# Editing an antibody against YodB

The target was the HTH-type transcriptional regulator YodB from Alphaproteobacteria.

Target sequence: MKRKNCCPIAQALGVLGDKWSLIVLRDVIFGKKRHFNDLLASPEKISTNILSNRLKTLQQESLLCCSVDLENRRSKIYTPTEKAQDLVPVLVELYKWGEKYNDRADTAENPLQE

Starting antibody Fv, with its heavy chain (HC) and light chain (LC) each numbered sequentially: VH: QVQLVQSGAEVKKPGSSVKVSCKASGGTSSIDNISWVRQAPGQGLEWMGGINTKYGVTNYAQKFQGRVTITADESTSTAYMELSSLRSEDTAVYYCARLRVYIGGEYEGDDDGTDIWGQGTTVTVSS VL: QSALTQPASVSASPGQSITISCTGTSSDIGAYDFVSWYQQHPGKAPKLLIFDVNKRPSGVSHRFSGSKSGNTASLTISGLQAEDEADYYCASASLFISLVFGTGTKVTVL

This is the structural model for those sequences.
């Protein structure tokens, strides 16, 4: 979503305002996950369709780079860009906020389940 | 050969605070990623919190939230852990360590995959 | 952030192999490969034995190996020796700049 003359927070949400985009970024940046099947094994149980779409969007937004895996040429390696690495403090603060206001961490249930 | 050298043993009264220092020396003397771990007598290891100065972030274990403050002074290559409102159950050995905690997709250092631990600081809280 | 569950103690005779379990959740051990194992002798700081589930730092004996399956990580000590008598802790990095230790396992060499 592109909006001229809007708040920088609103502009950031045009890129980051999707819950699955942040989950993928978390796993690439902190989880050291690089391949589609690694990312599919998220604890929040992202679907293949959503994951495929979000990887495409994150590449278009210059948050992920994609290259061919030299050991398996039909497989791709996703790596975070410097733009994505600048999100580290943002993701840490989001984690802290979620932890502070989630008084019972129940990892058996997917909090993103709708 | 980075070494982490901690301040000396302390005896404290309940209700007071303690501030333990952890100075990096040798090698590059970087203090960019320090964790604090304690161990009460006869008990297991307990992570208290850590600081990453590269990203300007700190995080604390929930048990210590509100009582612990971790800071670092890059100019002196020294990290600090302050624990307030001390109780007798805070009697422990307090370690600082540069652990293989991963943040931001960057591999930390070229130390053959090992951690660096301080010698430990004994804090005794007695009435 | 609950401690990772380990057996309180394990014992075996010299030359035998033992395995120490470390059980977490689908959000930590089950989702990520940030499992470490530490050895601690009395009065000493912990020593890193295994990182990233199954990797050994330089200078650590090949007798130590790590693995995981589902939400459980395992440390195996083969060819048990008297000096292996110590406390052993697993640890899992939480997703961000945090760490959770296991409850600890005392290994006794009979």
């Amino acid at each position: 979503m592109k909006r001229k003359n809007c708040c920088p927070i609103a502009q950031a949400l045009g890129v980051l305002g999707d819950k699955w985009s942040l989950i993928v970024l978390r796993d690439v940046i902190f989880g050291k996950k690089r391949h589609f099947n690694d990312l599919l094994a998220s604890p929040e149980k992202i679907s293949t369709n959503i994951l495929s779409n979000r990887l495409k969007t994150l590449q278009q937004e210059s948050l992920l780079c994609c290259s061919v895996d030299l050991e398996n040429r039909r497989s791709k390696i996703y790596t975070p860009t410097e733009k994505a690495q600048d999100l580290v403090p943002v993701l840490v603060e989001l984690y802290k906020w979620g932890e502070k206001y989630n008084d019972r961490a129940d990892t058996a249930e997917n909090p993103l389940q709708e | 050969q980075v070494q982490l050298v901690q301040s000396g043993a302390e005896v404290k009264k309940p209700g007071s605070s303690v501030k333990v220092s952890c100075k990096a020396s040798g090698g590059t003397s970087s203090i960019d990623n320090i964790s604090w771990v304690r161990q009460a007598p006869g008990q297991g290891l307990e992570w208290m919190g850590g600081i990453n100065t590269k990203y300007g972030v700190t995080n604390y274990a929930q048990k210590f939230q509100g009582r612990v403050t971790i800071t670092a002074d890059e100019s002196t290559s020294t990290a600090y852990m302050e624990l307030s409102s001390l109780r007798s159950e805070d009697t422990a050995v307090y370690y600082c360590a540069r652990l293989r905690v991963y943040i931001g997709g960057e591999y930390e250092g070229d130390d053959d995959g090992t951690d660096i631990w301080g010698q430990g600081t004994t804090v005794t809280v007695s009435s | 952030q609950s401690a990772l569950t380990q057996p309180a103690s394990v014992s075996a005779s010299p030359g035998q192999s033992i395995t120490i379990s470390c059980t977490g959740t689908s959000s930590d051990i089950g989702a990520y490969d940030f499992v470490s194992w530490y050895q601690q002798h009395p009065g000493k700081a912990p020593k890193l034995l295994i990182f990233d589930v199954n990797k050994r730092p330089s200078g650590v004996s090949h007798r130590f190996s790590g693995s995981k399956s589902g939400n459980t990580a395992s440390l195996t000590i083969s060819g048990l020796q008297a000096e292996d008598e110590a406390d052993y802790y697993c640890a899992s990095a939480s997703l961000f700049i945090s760490l959770v230790f296991g409850t600890g396992t005392k290994v006794t060499v009979l």

All structures and binding effects described here came from computer prediction, and none from a laboratory test.

1. On this prediction, HC N59K with LC Y32E would make binding much weaker. In the starting design, HC N59 lay against the target's K96, while LC Y32 hydrogen-bonded to the target's R26 and D27 and rested against D27, G31 and K33. The edited antibody could not be placed with confidence, so its contacts were unknown. Losing the ring and putting a negative charge near D27 may have hurt, though the lysine could also have contributed. The starting design remained the current lead.

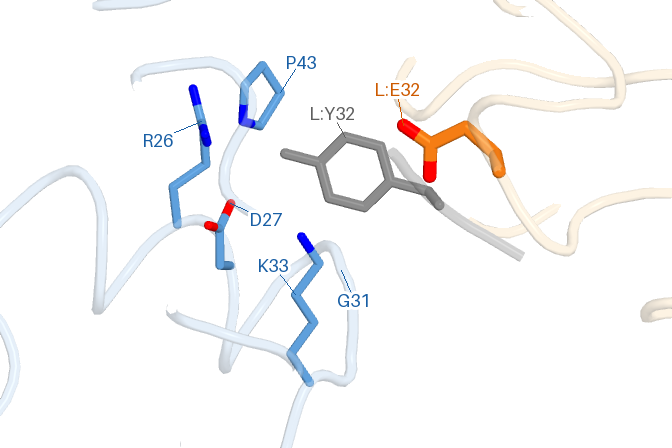
LC Y32E near the target's R26, D27, G31, K33 and P43, with the old side chain in gray, the new one in orange and target residues in blue. These views use one predicted model apiece and draw its polar contacts as dashes; some don't hold up in repeat predictions, and the text doesn't count them.

2. Against the current lead, HC G105H with LC Y32R and LC D52S likely lost on binding. LC R32 only brushed the target's Y95, far short of what the tyrosine had done. HC H105 picked up a faint contact with the target's K32, and LC S52 gave one up. The antibody shifted, and LC F34 left the target's G31 and K32. With both charges at LC 32 appearing in losing candidates, the site seemed to prefer a neutral ring that could hydrogen-bond. The edits were dropped.

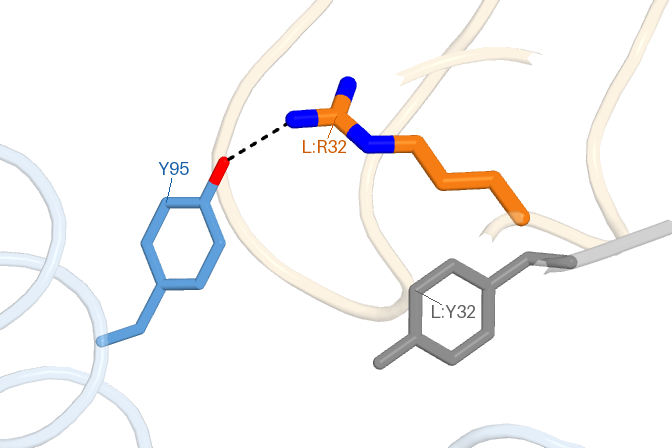
LC Y32R and the target's Y95, with the old binder overlaid on the new pose.

3. Carrying HC V57H and LC S26V, the antibody formed a predicted interaction that roughly matched the current lead's. HC 57 traded the target's P89 and V92 for Y95, and LC 26 lost a marginal contact with the target's P43. HC N59 also left the target's K96, and LC S94 lost its hydrogen bond to Y95. The new ring contact may have offset these losses, but neither edit was kept.

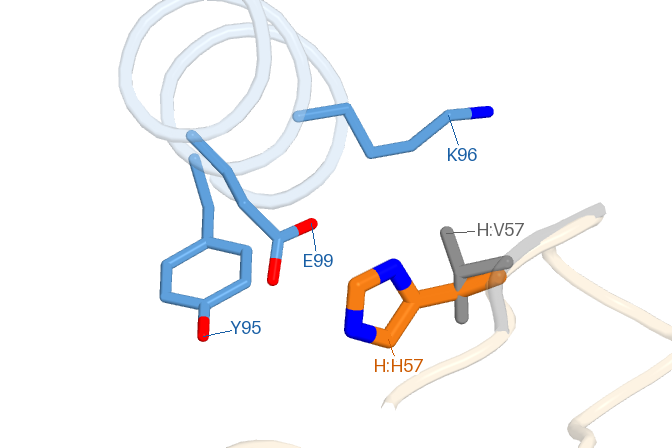
HC V57H near the target's Y95, K96 and E99, with the old binder overlaid on the new pose.

4. HC N59H with LC A31G was an affinity-enhancing change in the model. The histidine kept the asparagine's contact with the target's K96, added one with Y95 and hydrogen-bonded to E99. A ring with polar nitrogens plausibly suited this mix of aromatic and charged neighbors. LC G31 let go of the target's P43 but kept the backbone hydrogen bond to K33, which needs no side chain, while LC S94 lost its bond to the target's Y95. Neither edit could be credited alone, and both went into the new current lead.

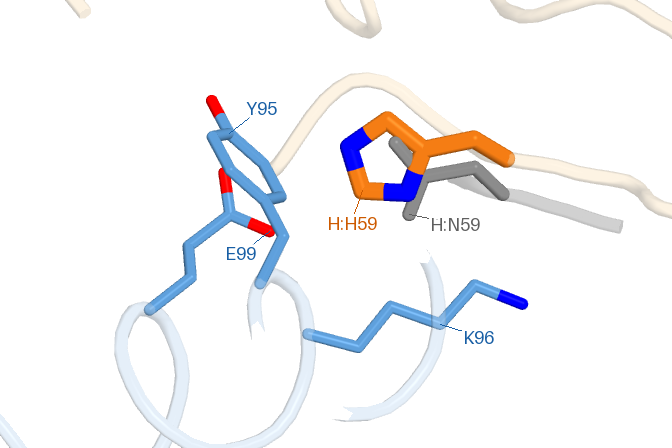
HC N59H beside the target's Y95, K96 and E99.

5. The computed call on HC Y55N, HC H59R and LC L95V was unfavorable. HC Y55 had hydrogen-bonded to the target's Q85 and leaned on V88, and the shorter asparagine held neither. HC R59 formed a salt bridge with the target's E99 and stayed on Y95, but lost K96, as did the backbone of HC T58. LC 95 moved from the target's Y95 to R26 and F30. The salt bridge apparently could not cover the losses, and the current lead stood.

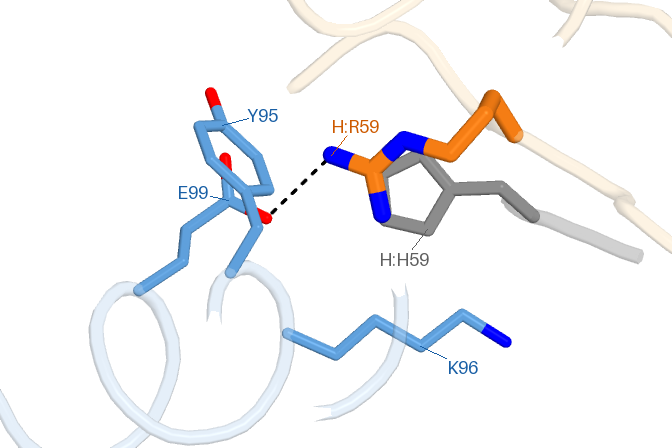
HC H59R beside the target's Y95, K96 and E99.

6. Following LC G31R, LC S94T and LC L95P, predicted binding was reduced. LC R31 merely grazed the target's K33, where the glycine had made a backbone hydrogen bond, perhaps because two positive side chains made poor neighbors. LC T94 lost a light contact with the target's Y95, and LC P95 sat on F30 in place of Y95. The antibody moved, and LC Y32 no longer rested against the target's D27 or P43. None of the edits was carried forward.

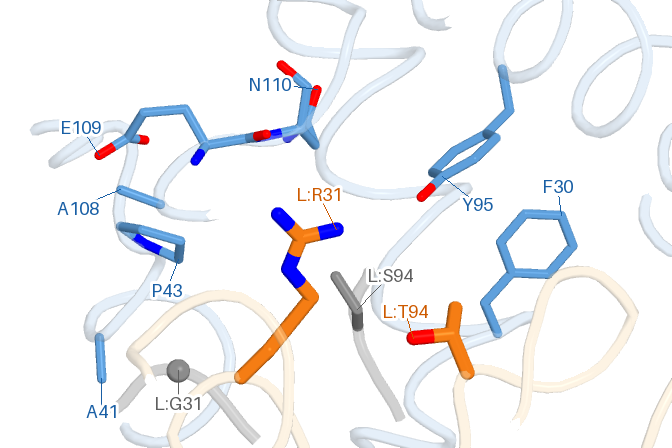
LC G31R and LC S94T, shown with target residues including F30, P43 and Y95.

7. By the model's estimate, HC T58I with HC H59N would weaken binding. HC I58 kept the backbone hydrogen bond to the target's K96, as a main-chain contact often can after a side-chain swap. Back at asparagine, HC 59 touched K96 but gave up the target's Y95 and E99. That loss was the likeliest explanation, although the isoleucine was not tested alone. The current lead was unchanged.

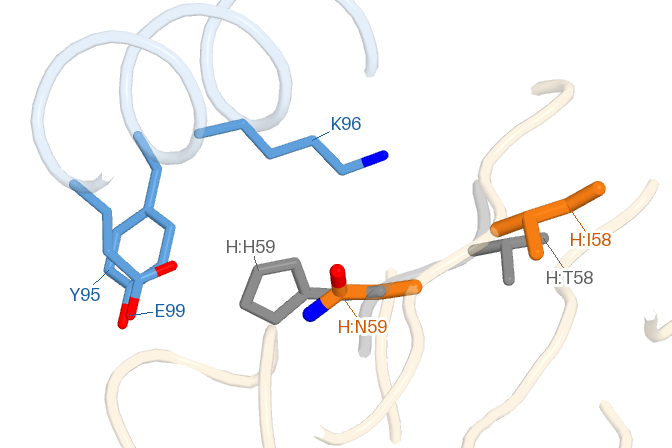
HC H59N and HC T58I near the target's Y95, K96 and E99.

8. LC L95I, LC F96W and LC I97F together likely lost to the current lead on binding. LC W96 kept the target's R26 and F30 and extended to L91 and Y95, while LC I95 moved from Y95 to R26 and F30. However, LC F97 had no stable contact, where isoleucine had touched the target's F30, V92 and Y95. HC V57 also lost the target's V92, and HC T58 and HC H59 lost K96. Extra bulk in this LC loop may have eased the HC away, and the candidate was set aside.

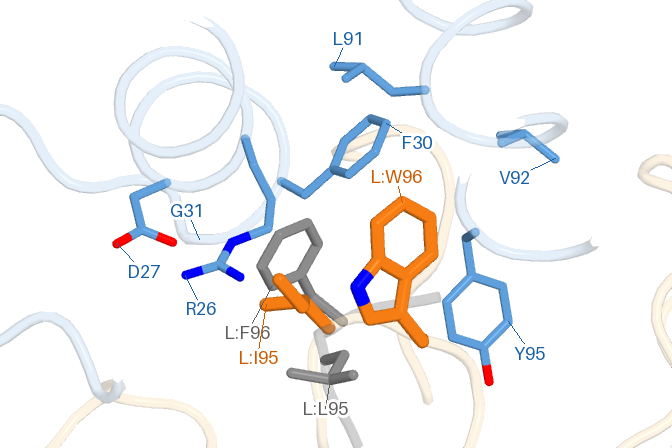
LC F96W and LC L95I among target residues including R26, F30, L91 and Y95.

9. With HC H59K and LC L95Y, the modelled interaction was far weaker than the current lead's. HC K59 made a salt bridge with the target's E99 but lost Y95 and K96. LC Y95 left the target's Y95 for R26, D27, F30 and G31, hydrogen-bonding to D27. The antibody shifted, costing LC Y32 its hydrogen bond to the target's R26 and HC T58 its bond to K96. The new tyrosine may have intruded on a patch that LC Y32 already served. Both edits were discarded.

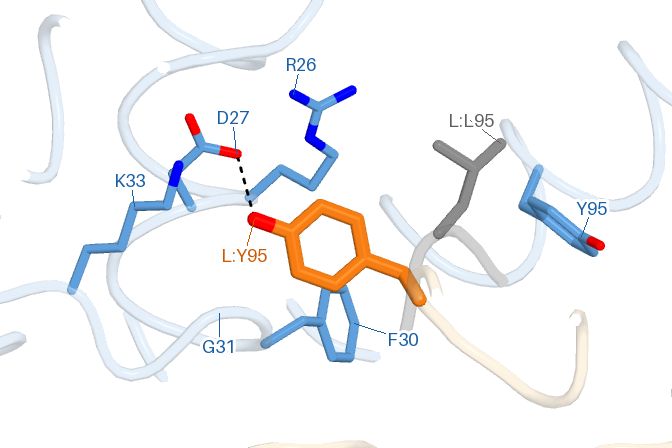
LC L95Y with the target's R26, D27, F30, G31, K33 and Y95.

10. HC Y55D with LC F34W was predicted to be a strongly affinity-reducing change. HC Y55 had engaged the target's Q85 and V88, and LC F34 had lain against G31 and K32. No reliable complex emerged, so any explanation was tentative. Aspartate, like the earlier asparagine, lacked tyrosine's reach and greasy surface, and tryptophan may have been too large so near the target's backbone. The current lead stayed.

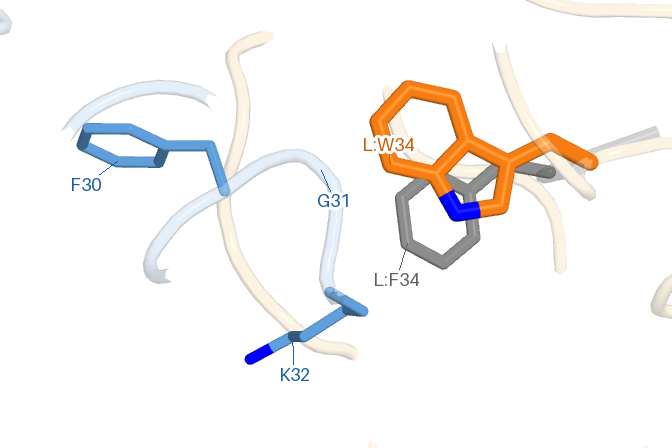
LC F34W beside the target's F30, G31 and K32.

11. For HC T58I, HC H59N and LC L99W, the model's call was strongly favorable. As in candidate 7, HC I58 kept its backbone bond to the target's K96, and HC N59 touched only that residue. The sole difference from that losing candidate was LC L99W, so the tryptophan accounted for the turnaround in this background. Yet neither leucine nor tryptophan there made steady contact with the target. The gains came elsewhere: HC Y102 settled against the target's I29 and F30, and HC Y55 against Q85, while LC I97 left F30 and Y95. The tryptophan may have acted indirectly, by bracing the neighboring loops. All three edits entered the new current lead.

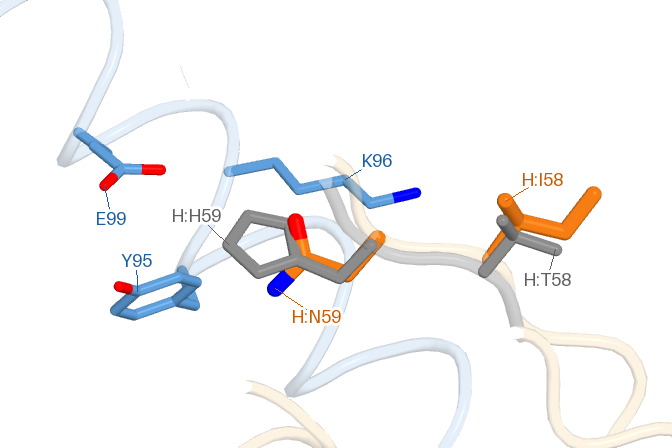
HC H59N and HC T58I, shown with the target's Y95, K96 and E99.

12. As modelled, HC I103L with LC Y32D and LC F96Y would make binding much weaker. HC L103 kept the isoleucine's contacts with the target's F30 and V88. LC D32 formed a salt bridge with the target's K33, but sat near the like-charged D27 and lost the tyrosine's hydrogen bonds to R26 and D27. LC Y96 lost hold of the target's R26, F30, L91, V92 and Y95, perhaps because its hydroxyl fitted poorly on that largely hydrophobic surface. The antibody shifted, and the edits were not kept.

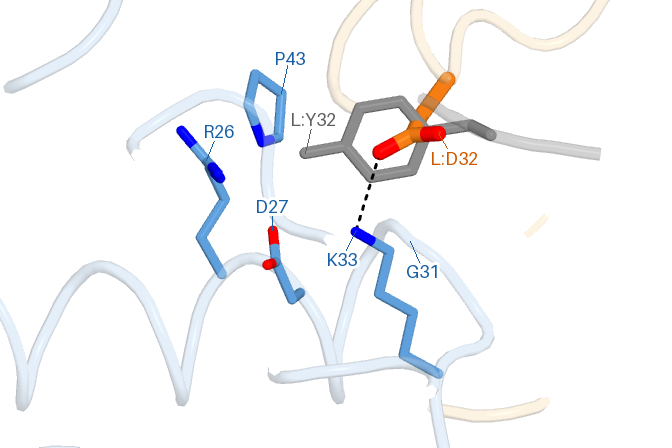
LC Y32D among the target's R26, D27, G31, K33 and P43.

13. Compared with the current lead, HC Y102S with LC L95Y likely lost on binding by a wide margin. HC Y102 had covered the target's I29, F30 and K32, and serine held none of them. LC Y95 kept the target's R26 but swapped F30 for P43 and Y95. As the antibody moved, HC I103 left the target's F30 and V88, and HC G104 lost its backbone bond to I29. The ring at HC 102 may have steadied its whole loop, though LC L95Y had also appeared in an earlier heavy loss. The current lead held.

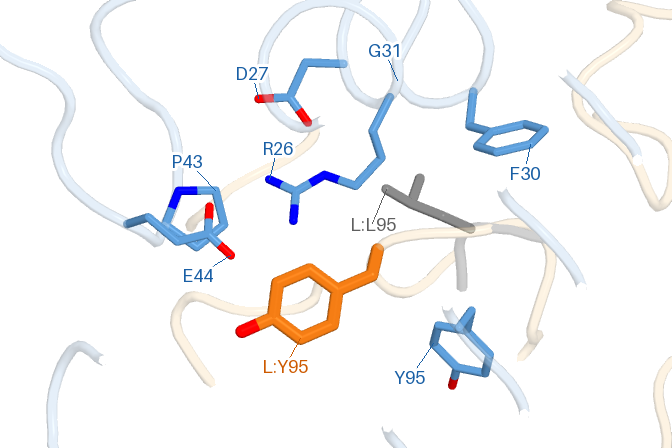
LC L95Y with target residues including R26, F30, P43 and Y95.

14. Carrying HC Y102D and LC S98R, the antibody was expected to bind far more weakly than the current lead. HC D102 retained the target's K32 but lost I29 and F30, hydrophobic partners ill suited to a carboxylate. LC R98 replaced a faint contact with the target's Y95 by a salt bridge with E99. The antibody repositioned, with HC Y55 and HC G56 bonding to the target's K96 while HC V57 left P89 and V92. These edits were dropped too.

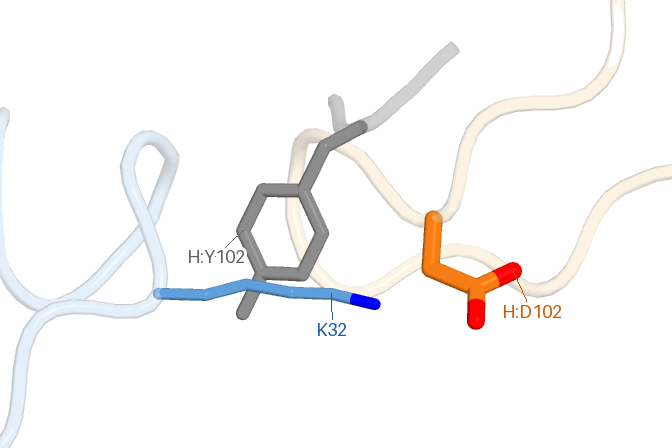
HC Y102D and the target's K32, with the old binder overlaid on the new pose.

15. In the computed complex, HC Y102L with HC G105R was a sharply affinity-reducing change. Leucine held none of the tyrosine's partners, hinting that hydrophobicity alone was not enough. HC G105 had made a backbone-to-backbone hydrogen bond with the target's I29, whereas arginine bonded to the backbone of Q85 and formed a salt bridge with D86. The antibody shifted, and HC V57 again left the target's P89 and V92. Glycine's small size and flexibility may have allowed the close approach to I29. The current lead was retained.

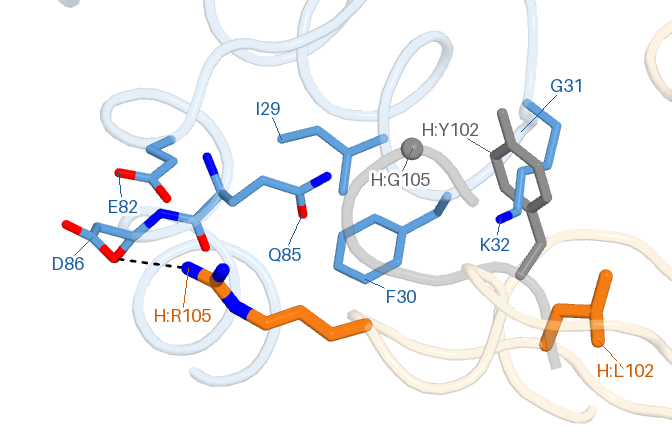
HC Y102L and HC G105R near target residues including I29, F30, K32, Q85 and D86.

16. After HC V57W, HC Y102W and LC L95N, predicted binding was greatly reduced. HC W57 kept the target's V92 but lost P89, and HC W102 kept F30 and K32 but lost I29. LC N95 left the target's R26 and F30 for Y95. HC Y107 also stopped resting against the target's K32, and LC F96 against L91, although LC I97 and LC S98 gained contacts with Y95. Larger rings did not seem to fit better, but the contacts did not fully explain so large a drop. The edits were not adopted.

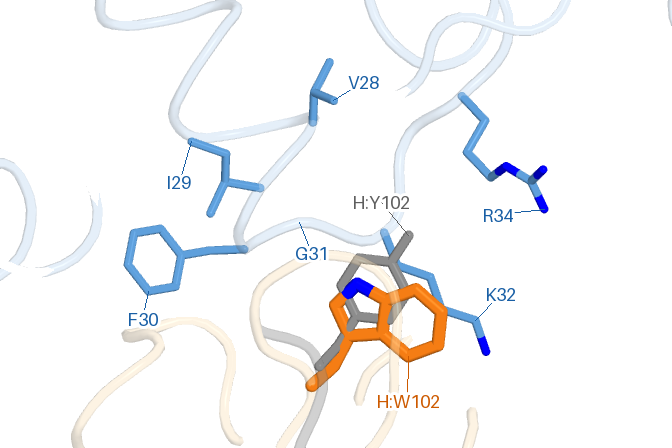
HC Y102W with target residues including I29, F30 and K32.

The best design overall was candidate 11, with a confidently modelled interface and predicted binding far stronger than the starting design's. It carried HC T58I, LC A31G and LC L99W, with HC 59 back at its original asparagine.

Final sequence: VH: QVQLVQSGAEVKKPGSSVKVSCKASGGTSSIDNISWVRQAPGQGLEWMGGINTKYGVINYAQKFQGRVTITADESTSTAYMELSSLRSEDTAVYYCARLRVYIGGEYEGDDDGTDIWGQGTTVTVSS VL: QSALTQPASVSASPGQSITISCTGTSSDIGGYDFVSWYQQHPGKAPKLLIFDVNKRPSGVSHRFSGSKSGNTASLTISGLQAEDEADYYCASASLFISWVFGTGTKVTVL

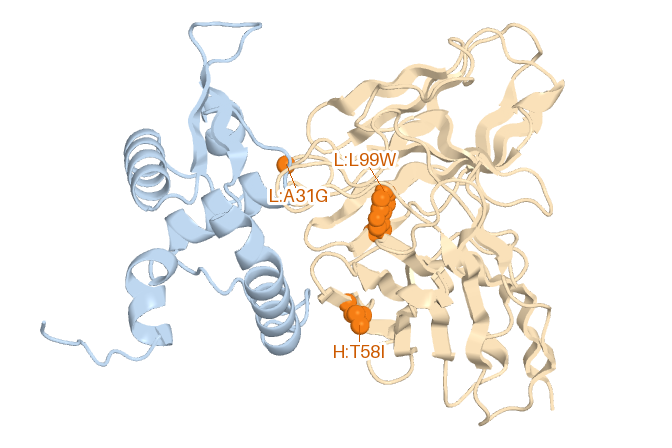
The whole final complex, with the target in pale blue, the binder in pale orange and side chains that differ from the start as orange spheres.

What did this target want from a binder? Edits came in groups, so most preferences were inferences, but the predictions favored a hydrophobic and aromatic grip around the target's F30. HC Y102, HC I103, LC F34, LC L95 and LC F96 all met that residue, with HC Y102 also reaching I29 and K32, and LC F96 extending to L91, V92 and Y95. Behind this grip, they favored tryptophan at LC 99, even without direct contact.

Around it, the predictions favored tyrosine at LC 32 for hydrogen bonds to the target's R26 and D27, and glycines at HC 104, HC 105 and LC 31 for backbone bonds to I29 and K33. HC Y107 and LC D52 paired with the target's K32. Along the target's helix from Q85 to E99, the favored residues were tyrosine at HC 55, a modest side chain such as valine at HC 57, a backbone bond from HC 58 to K96, and asparagine or histidine at HC 59.

The predictions argued against replacing the tyrosines at HC 55, HC 102 and LC 32, or the leucine at LC 95. They also argued against adding charges for the sake of salt bridges: every candidate whose edits formed one, whether with the target's E99, D86 or K33, lost other contacts and was predicted to bind more weakly.